User: The target is ribosomal RNA small subunit methyltransferase H from Chlamydiota, possibly just one domain: MTHNRLQIEHVSILVEEMLHFFQNSQLSTFFDGTLGAGGHAKAILEAHPEIQRFIGCDKDPEALEIASRVLEPWKDKVELIQGNFASLDQYLNERNIQHVDGFFLT

The starting design is an 88-residue minibinder: MTPKELLLDIMKKHQEATKALKNKESLEVVAEKALAFGAAALDFVDSEELQAAYDEFKRKAKEGKMSYKDADRFINKVLIDFAKAMMQ

Backbone model:
């Protein structure tokens, strides 16, 4: 009867677990739907210099401001989107991004 | 499975489907992995629209009418719908 979807929505994944998960991946386009202050994003961008497009999303404009500063070394490959999931659909279509090679949600 | 293991499993199925597509593996393998990703996401996403997309893609694959472009579109729809459900 109840497969508790709320439990999976509150899962925390450590940076080292994320890095291990993607350690053998070739990442060109990467999506982070729970960007926060950019800690996981910084770690994946450092580990995967082959990333050509990083898309980060968060509802909190203060988090996006912090992440923008944290991710400044990668600003030419980073796009930060405030919180609207319909905007993600539109964003990908407008940029002709046909697939995402990896994603991270917590 | 724990909630973390379930999330990582969905992420893994996406990774496997995307890798198969990018590497141009056989259409049968690409379809199998794309359907596995879609099925895993549908356990968590209560969406008639996503279920319909899954059924249509599955039918195309079974009839030998699925293209790599069909798989790419389906995998991305599953990802976006799953992301929307998780982030509300």
């Amino acid at each position: 009867m109840t497969h508790n979807r709320l439990q999976i929505e509150h899962v925390s994944i450590l940076v080292e677990e994320m890095l291990h998960f993607f350690q053998n991946s070739q990442l060109s386009t990467f999506f982070d739907g729970t960007l926060g202050a950019g800690g996981h994003a910084k770690a994946i961008l450092e580990a995967h210099p082959e990333i050509q497009r990083f898309i980060g999303c968060d509802k909190d404009p203060e988090a996006l401001e912090i992440a923008s500063r944290v991710l400044e070394p990668w600003k030419d490959k980073v796009e930060l989107i405030q919180g609207n999931f319909a905007s993600l659909d539109q964003y990908l279509n407008e940029r002709n991004i046909q697939h995402v090679d990896g994603f991270f949600l917590t | 499975m724990t909630p973390k293991e379930l999330l990582l499993d969905i992420m893994k199925k996406h990774q496997e489907a995307t890798k198969a597509l990018k590497n141009k593996e056989s259409l049968e393998v690409v379809a199998e992995k794309a359907l596995a990703f879609g099925a895993a996401a549908l356990d968590f996403v209560d969406s008639e629209e996503l279920q319909a997309a899954y059924d249509e893609f599955k039918r195309k694959a079974k009839e030998g009418k699925m293209s790599y472009k069909d798989a790419d579109r389906f995998i991305n729809k599953v990802l976006i719908d799953f992301a929307k459900a998780m982030m509300q």

Where do they meet?

Model: Mainly the binder's first and fourth helices contact the target. The site includes an N-terminal loop around Ile8, a helix bearing Phe21 and Phe22, the region around Asp89, and a loop and strand from Gln98 to Leu105. All structures and binding effects here are inferred by computation, not measured.

User: What does the swap L8Y do?

Model: Binder Leu8, in helix 1, only grazes target Ile13 and Phe21. Predicted affinity is essentially unchanged. Tyrosine rests against Phe21, while binder Met87 loses a backbone hydrogen bond to target Lys59, so gain and loss may cancel. The starting design remains the parent, meaning the best design so far, on which each mutant is built and against which it is judged.

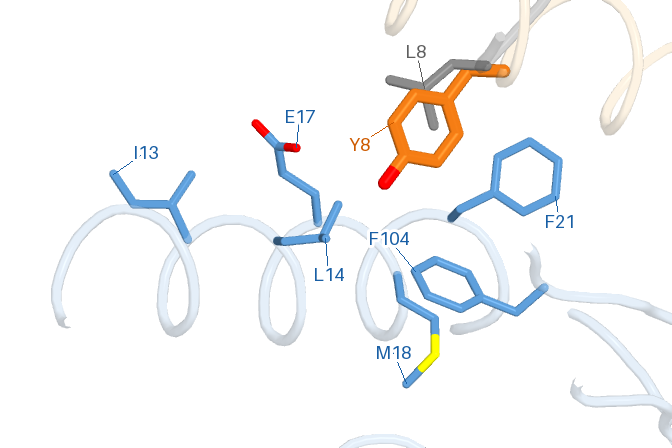
L8Y near target Ile13 and Phe21, with the old side chain gray, the new one orange and target residues blue. Only one of the repeated predictions is pictured each time, with dashes for its possible hydrogen bonds; some don't hold up in repeat predictions, and the text doesn't count them.

User: What about L79E?

Model: Leu79, in binder helix 4, lies against target Val100 and Phe103. The mutant is a far poorer predicted binder and is dropped. It cannot be placed on the target with confidence. A likely reason is the cost of stripping water from a charged carboxylate to fit it against nonpolar side chains.

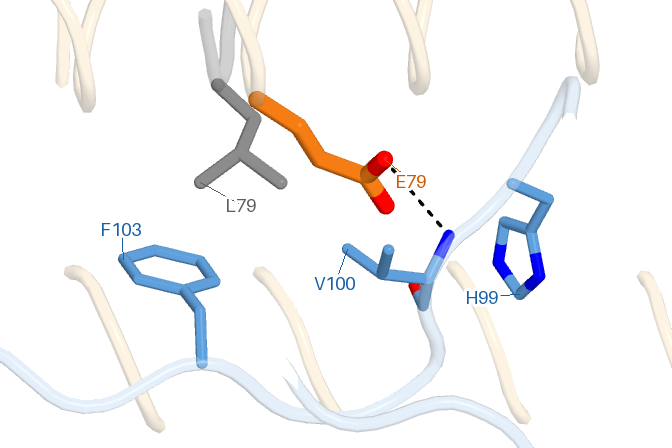
L79E with target His99, Val100 and Phe103.

User: And K12E?

Model: Lys12, in binder helix 1, leans on target Phe21. The mutant is expected to bind about as well as the parent, which stays. Glutamate keeps that contact, and binder Gln15 adds contacts with target Phe22 and the Asp101 backbone. The ring probably meets the side chain's methylene groups, which both residues offer despite their opposite charges.

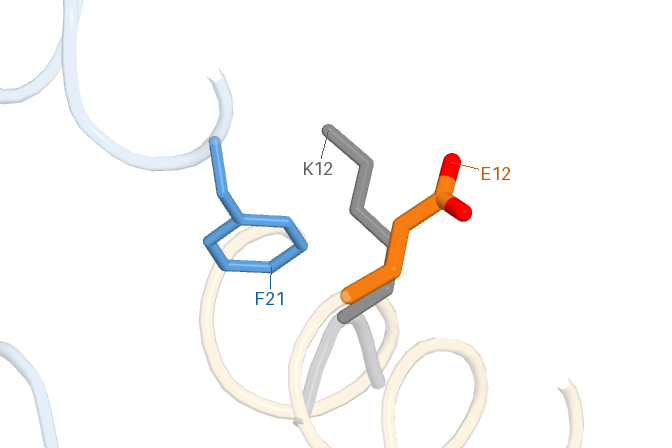
K12E beside target Phe21.

User: How does N76S fare?

Model: Binder Asn76, in helix 4, hydrogen-bonds to the backbone of target Gln98 and contacts His99. The mutant is level by the score and is not kept. Serine gives up the His99 contact but makes the same hydrogen bond, which may be why the shorter side chain suffices.

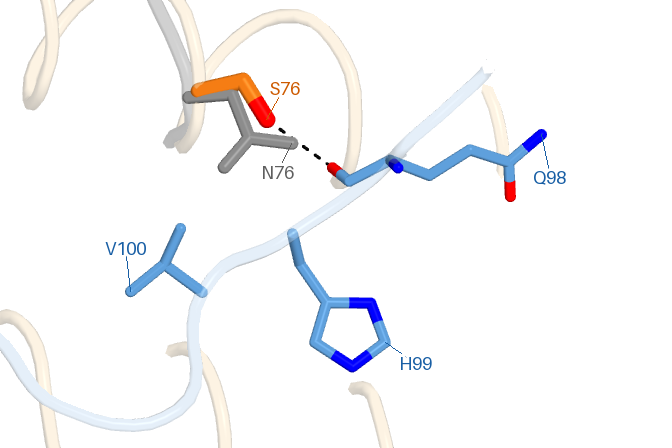
N76S with target Gln98, His99 and Val100.

User: What happens with H14N?

Model: His14, in binder helix 1, hydrogen-bonds to the backbone of target Val100 and sits against Phe103. The mutant is predicted to bind more weakly, so histidine stays. No reliable binding geometry emerges. Asparagine can form hydrogen bonds too, but it may lack the reach and ring surface to serve both partners.

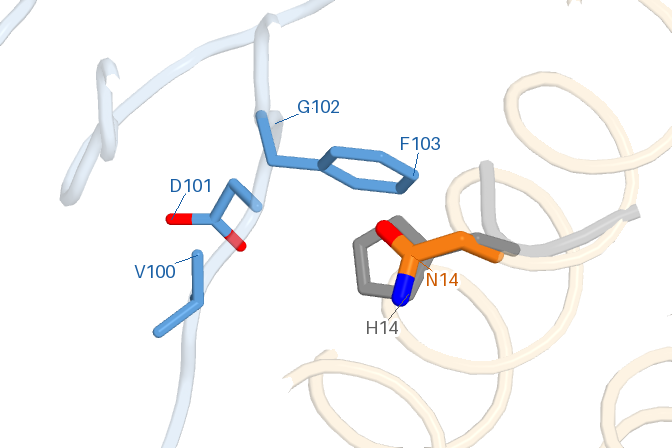
H14N beside target Val100 through Phe103.

User: What does D43M change?

Model: Asp43, in binder helix 2, just brushes target Arg5. Predicted affinity holds steady, and the parent is retained. Methionine makes equally little contact with Arg5, suggesting that neither the charge nor the nonpolar replacement contributes much here.

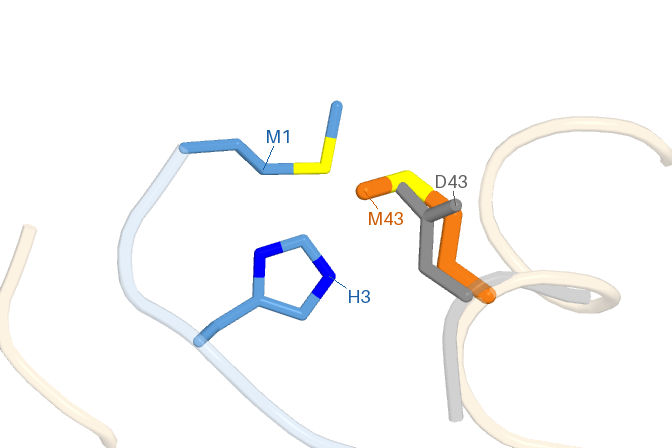
D43M near target Met1 and His3.

User: And D46E, close by?

Model: Asp46 lies in a binder loop, also in marginal contact with target Arg5. The mutant is a comparable predicted binder and is not adopted. The longer glutamate reaches target Thr2, and other binder residues gain contacts with target Asn4 and Arg5. This end of the target may be too mobile for them to add much.

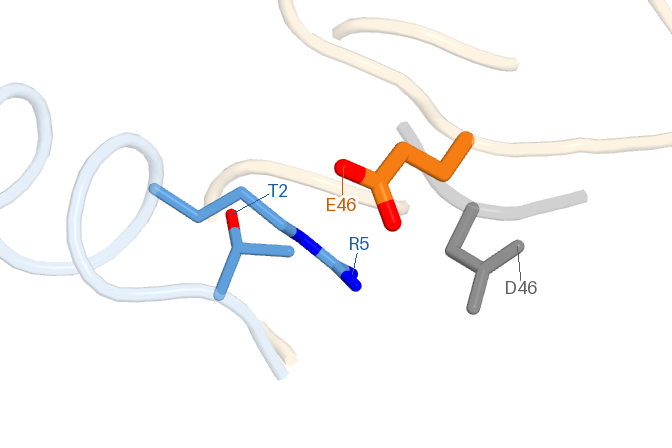
D46E with target Thr2 and Arg5.

User: What follows from M11K?

Model: Met11, in binder helix 1, nestles among target Phe21, Phe22 and Phe103. Predicted affinity falls steeply, and methionine is kept. The mutant has no dependable modelled position on the target, so its contacts cannot be described. Lysine is similarly long and flexible, but it ends in a charged amino group that probably finds no adequate substitute for water in this nonpolar pocket.

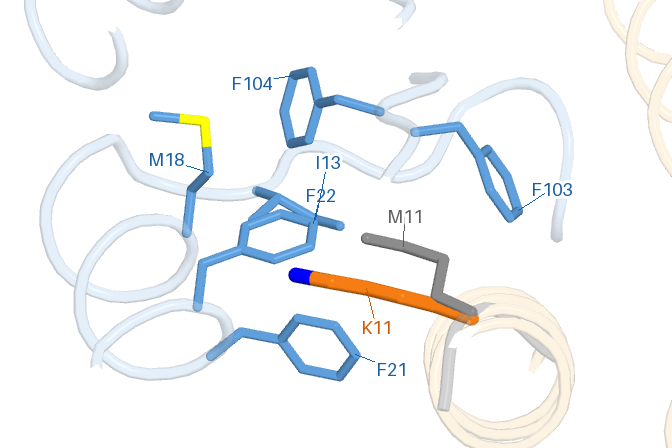
M11K laid onto the parent's pose, among target Phe21, Phe22 and Phe103.

User: How about L6I?

Model: Binder Leu6, in helix 1, skims target Ile8. Predicted binding stays about the same, and the swap is left out. Isoleucine meets Ile8 more fully, as does binder Pro3, but the bond from binder Met87 to target Lys59 disappears. The change in branching seems to redistribute contacts without a net benefit.

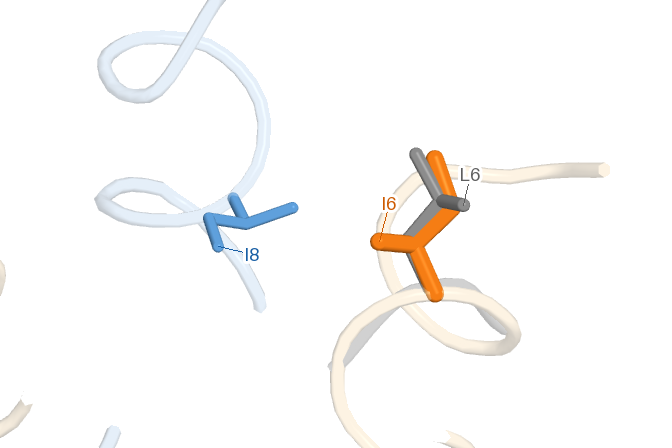
L6I beside target Ile8.

User: What does I80G do?

Model: Ile80, in binder helix 4, presses against target Asp89. The mutant is predicted to bind more tightly and becomes the parent. Glycine itself only grazes target Leu88, but binder Asn76 now reaches Asp89, binder His14 settles against target Val100, and binder Lys22 meets target His99. Binder Lys84 loses its contact with target Phe85. Removing a bulky nonpolar group from beside a carboxylate may let the neighboring residues seat better, enough to outweigh glycine's usual cost to a helix.

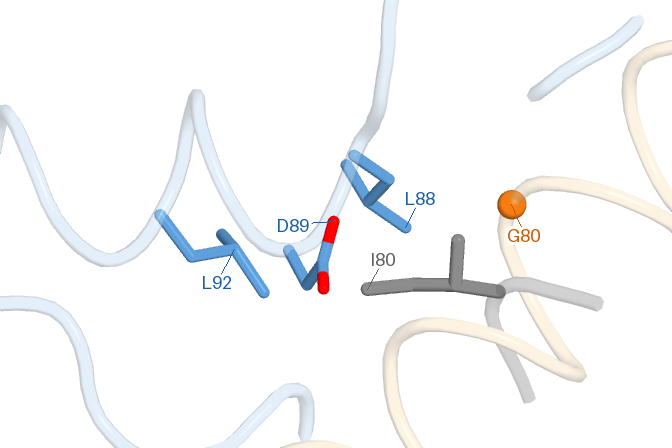
I80G with target Leu88, Asp89 and Leu92.

User: And F44A, on that parent?

Model: Phe44, in binder helix 2, touches target Ile8 in the starting design but has no consistent target contact in the current parent. The mutant is a better predicted binder, so Ala44 is carried forward with Gly80. Alanine makes only light contact with Ile8, while binder Pro3 and Phe82 both close in on that residue. The benefit is probably indirect: without the large ring, the target's loop may have more room to lie against the binder.

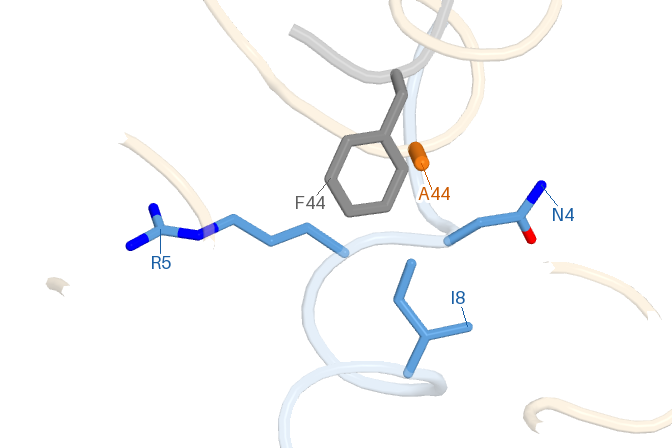
F44A near target Asn4, Arg5 and Ile8.

User: How does D43L compare?

Model: In this parent, binder Asp43 lies at the fringe of target His3 and Asn4. Predicted affinity hardly moves, and aspartate stays. The leucine's backbone hydrogen-bonds to the backbone of target Leu6, while binder Leu8 loses target Ile13 and binder Met87 loses target Asn84. A bond between backbones does not directly involve the side chain, so it gives little reason to think this spot prefers leucine.

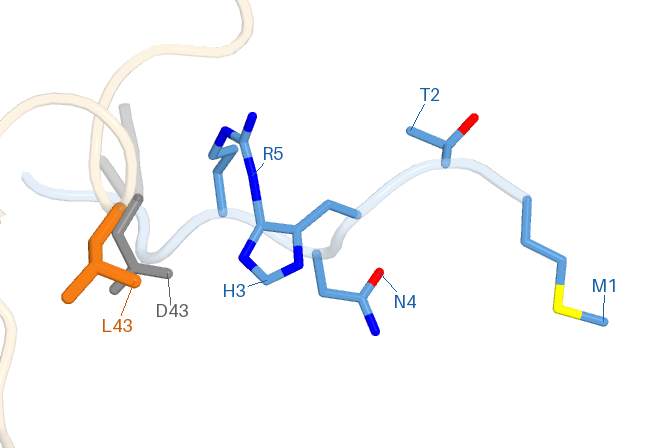
D43L alongside target Met1 through Arg5.

User: What about L79E with Gly80 and Ala44 in place?

Model: Binder Leu79 is now surrounded by target Phe31, Leu88, Val100 and Phe103. The mutant is expected to be a much weaker binder and is discarded. Glutamate makes only glancing contact with target Leu88, Leu92, His99 and Val100. Binder His14 also loses its hydrogen bond to Val100, and helix 4 picks up contacts with target Phe85 and Ala86. As on the earlier parent, the likely problem is a charge in a hydrophobic pocket, and here the disturbance visibly extends to helix 1.

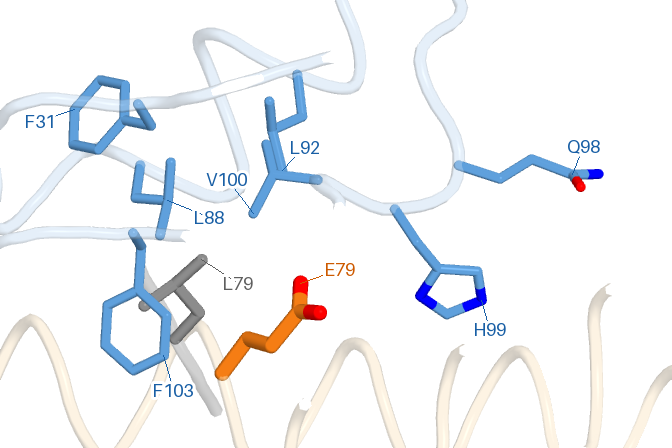
L79E among target Phe31, Leu88, Val100 and Phe103.

User: And D43T?

Model: Binder Asp43 still has just its faint contacts with target His3 and Asn4. The mutant ties with the parent by the score and is not taken up. Threonine brushes Asn4, and binder Leu8 and Met87 lose the same contacts as with D43L. Since methionine, leucine and threonine all leave the prediction much as it is, this position appears to sit outside the part of the interface that matters.

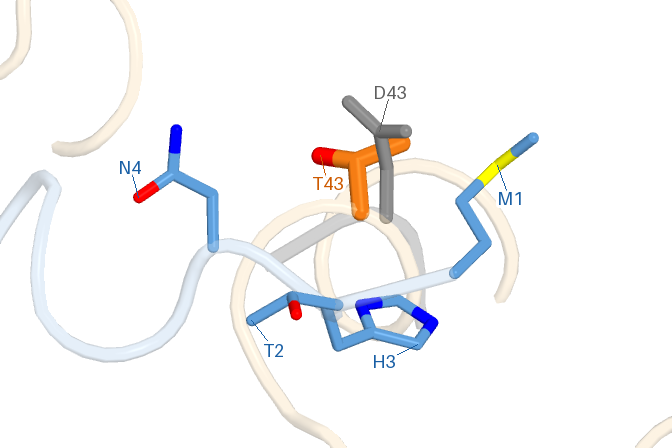
D43T near target Met1 through Asn4.

User: What happens with Q15S?

Model: Gln15, in binder helix 1, lies along target Phe21 and hydrogen-bonds to target Ser25. The mutant is predicted to bind far more weakly, so glutamine remains. Serine scarcely reaches target Ser25 and Asp101 and no longer meets Phe21. Helix 4 gains some contacts, but binder Pro3 and Leu6 come away from target Ile8, and binder Lys22 from target His99. Such a small polar side chain may leave a gap beside the aromatic patch and alter how helix 1 sits.

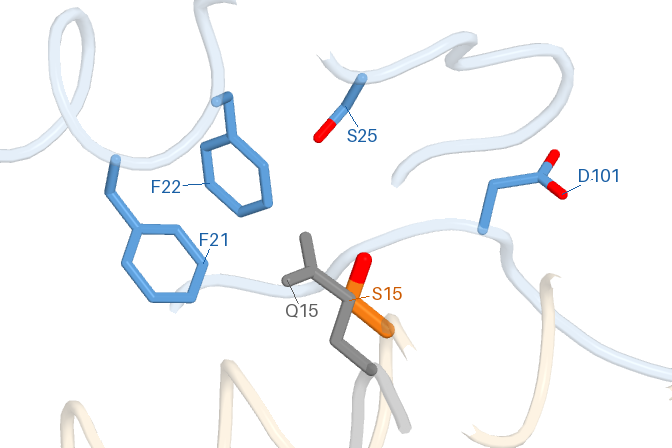
Q15S with target Phe21, Phe22, Ser25 and Asp101.

User: And Q15V, at the same position?

Model: This again replaces the binder glutamine that contacts target Phe21 and bonds to Ser25. Predicted affinity is about equal to that of the parent, which is kept. Valine lightly touches target Phe21, Phe22, Ser25 and Asp101, and binder Leu8 moves against Phe21. Its side chain cannot hydrogen-bond, so losing the Ser25 bond is unlikely to explain the serine result alone. Glutamine and valine both offer more carbon surface than serine, which may be what matters beside these rings.

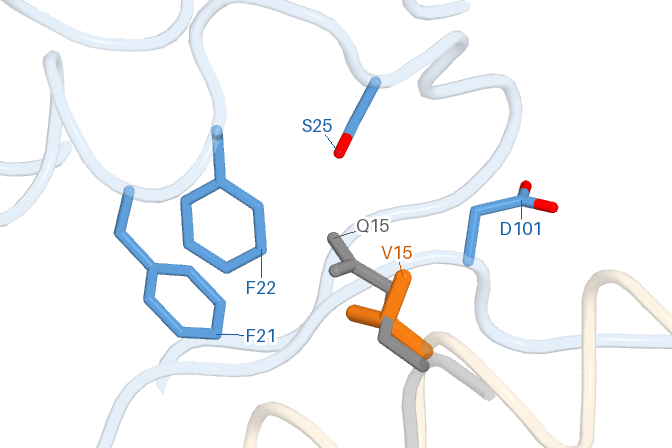
Q15V with target Phe21, Phe22, Ser25 and Asp101.

User: What does D72E change?

Model: Asp72, in binder helix 4, rests against target Gln98. Predicted affinity rises, and the mutant becomes the parent. Glutamate has the same charge and the same partner. Farther away, binder Leu6 gains target Gln7 and binder Leu8 gains target Phe21, while binder Met87 loses target Asn84. The extra methylene might make Gln98 easier to reach, but the contacts do not clearly explain the gain.

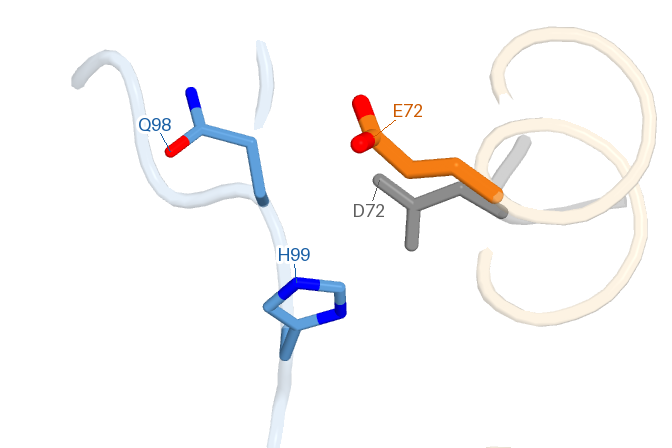
D72E beside target Gln98 and His99.

User: Which design comes out best overall?

Model: The one carrying F44A+D72E+I80G, a far better predicted binder than the starting design, with a confidently modelled interface. Its sequence is: MTPKELLLDIMKKHQEATKALKNKESLEVVAEKALAFGAAALDAVDSEELQAAYDEFKRKAKEGKMSYKDAERFINKVLGDFAKAMMQ

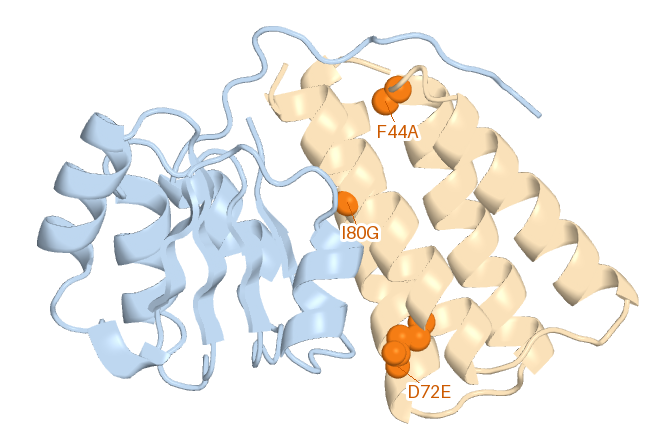
The final complex, with the target pale blue, the binder pale orange and the changes F44A+D72E+I80G as orange spheres.

User: So what does this target want from a binder?

Model: The predictions favor a nonpolar center supplied by helices 1 and 4. Binder position 11 suits a hydrophobic side chain such as methionine among target Phe21, Phe22 and Phe103, and position 79 suits leucine against target Leu88, Val100 and Phe103. Beside them, position 14 favors histidine, which combines a ring contact with a hydrogen bond to the target's backbone. Position 15 seems to need some bulk, with glutamine or valine serving about equally.

Around that center, the predictions favor small residues at binder positions 44 and 80, near target Ile8 and Asp89 respectively, and glutamate over aspartate at 72. Positions 6, 8, 12, 43, 46 and 76 tolerate the swaps tried without benefiting. The final model also has salt bridges from binder Lys4 and Lys22 to target Glu17 and Asp101, though no mutant tests their worth. The things to avoid are charges like lysine at 11 or glutamate at 79, and smaller polar replacements like asparagine at 14 or serine at 15.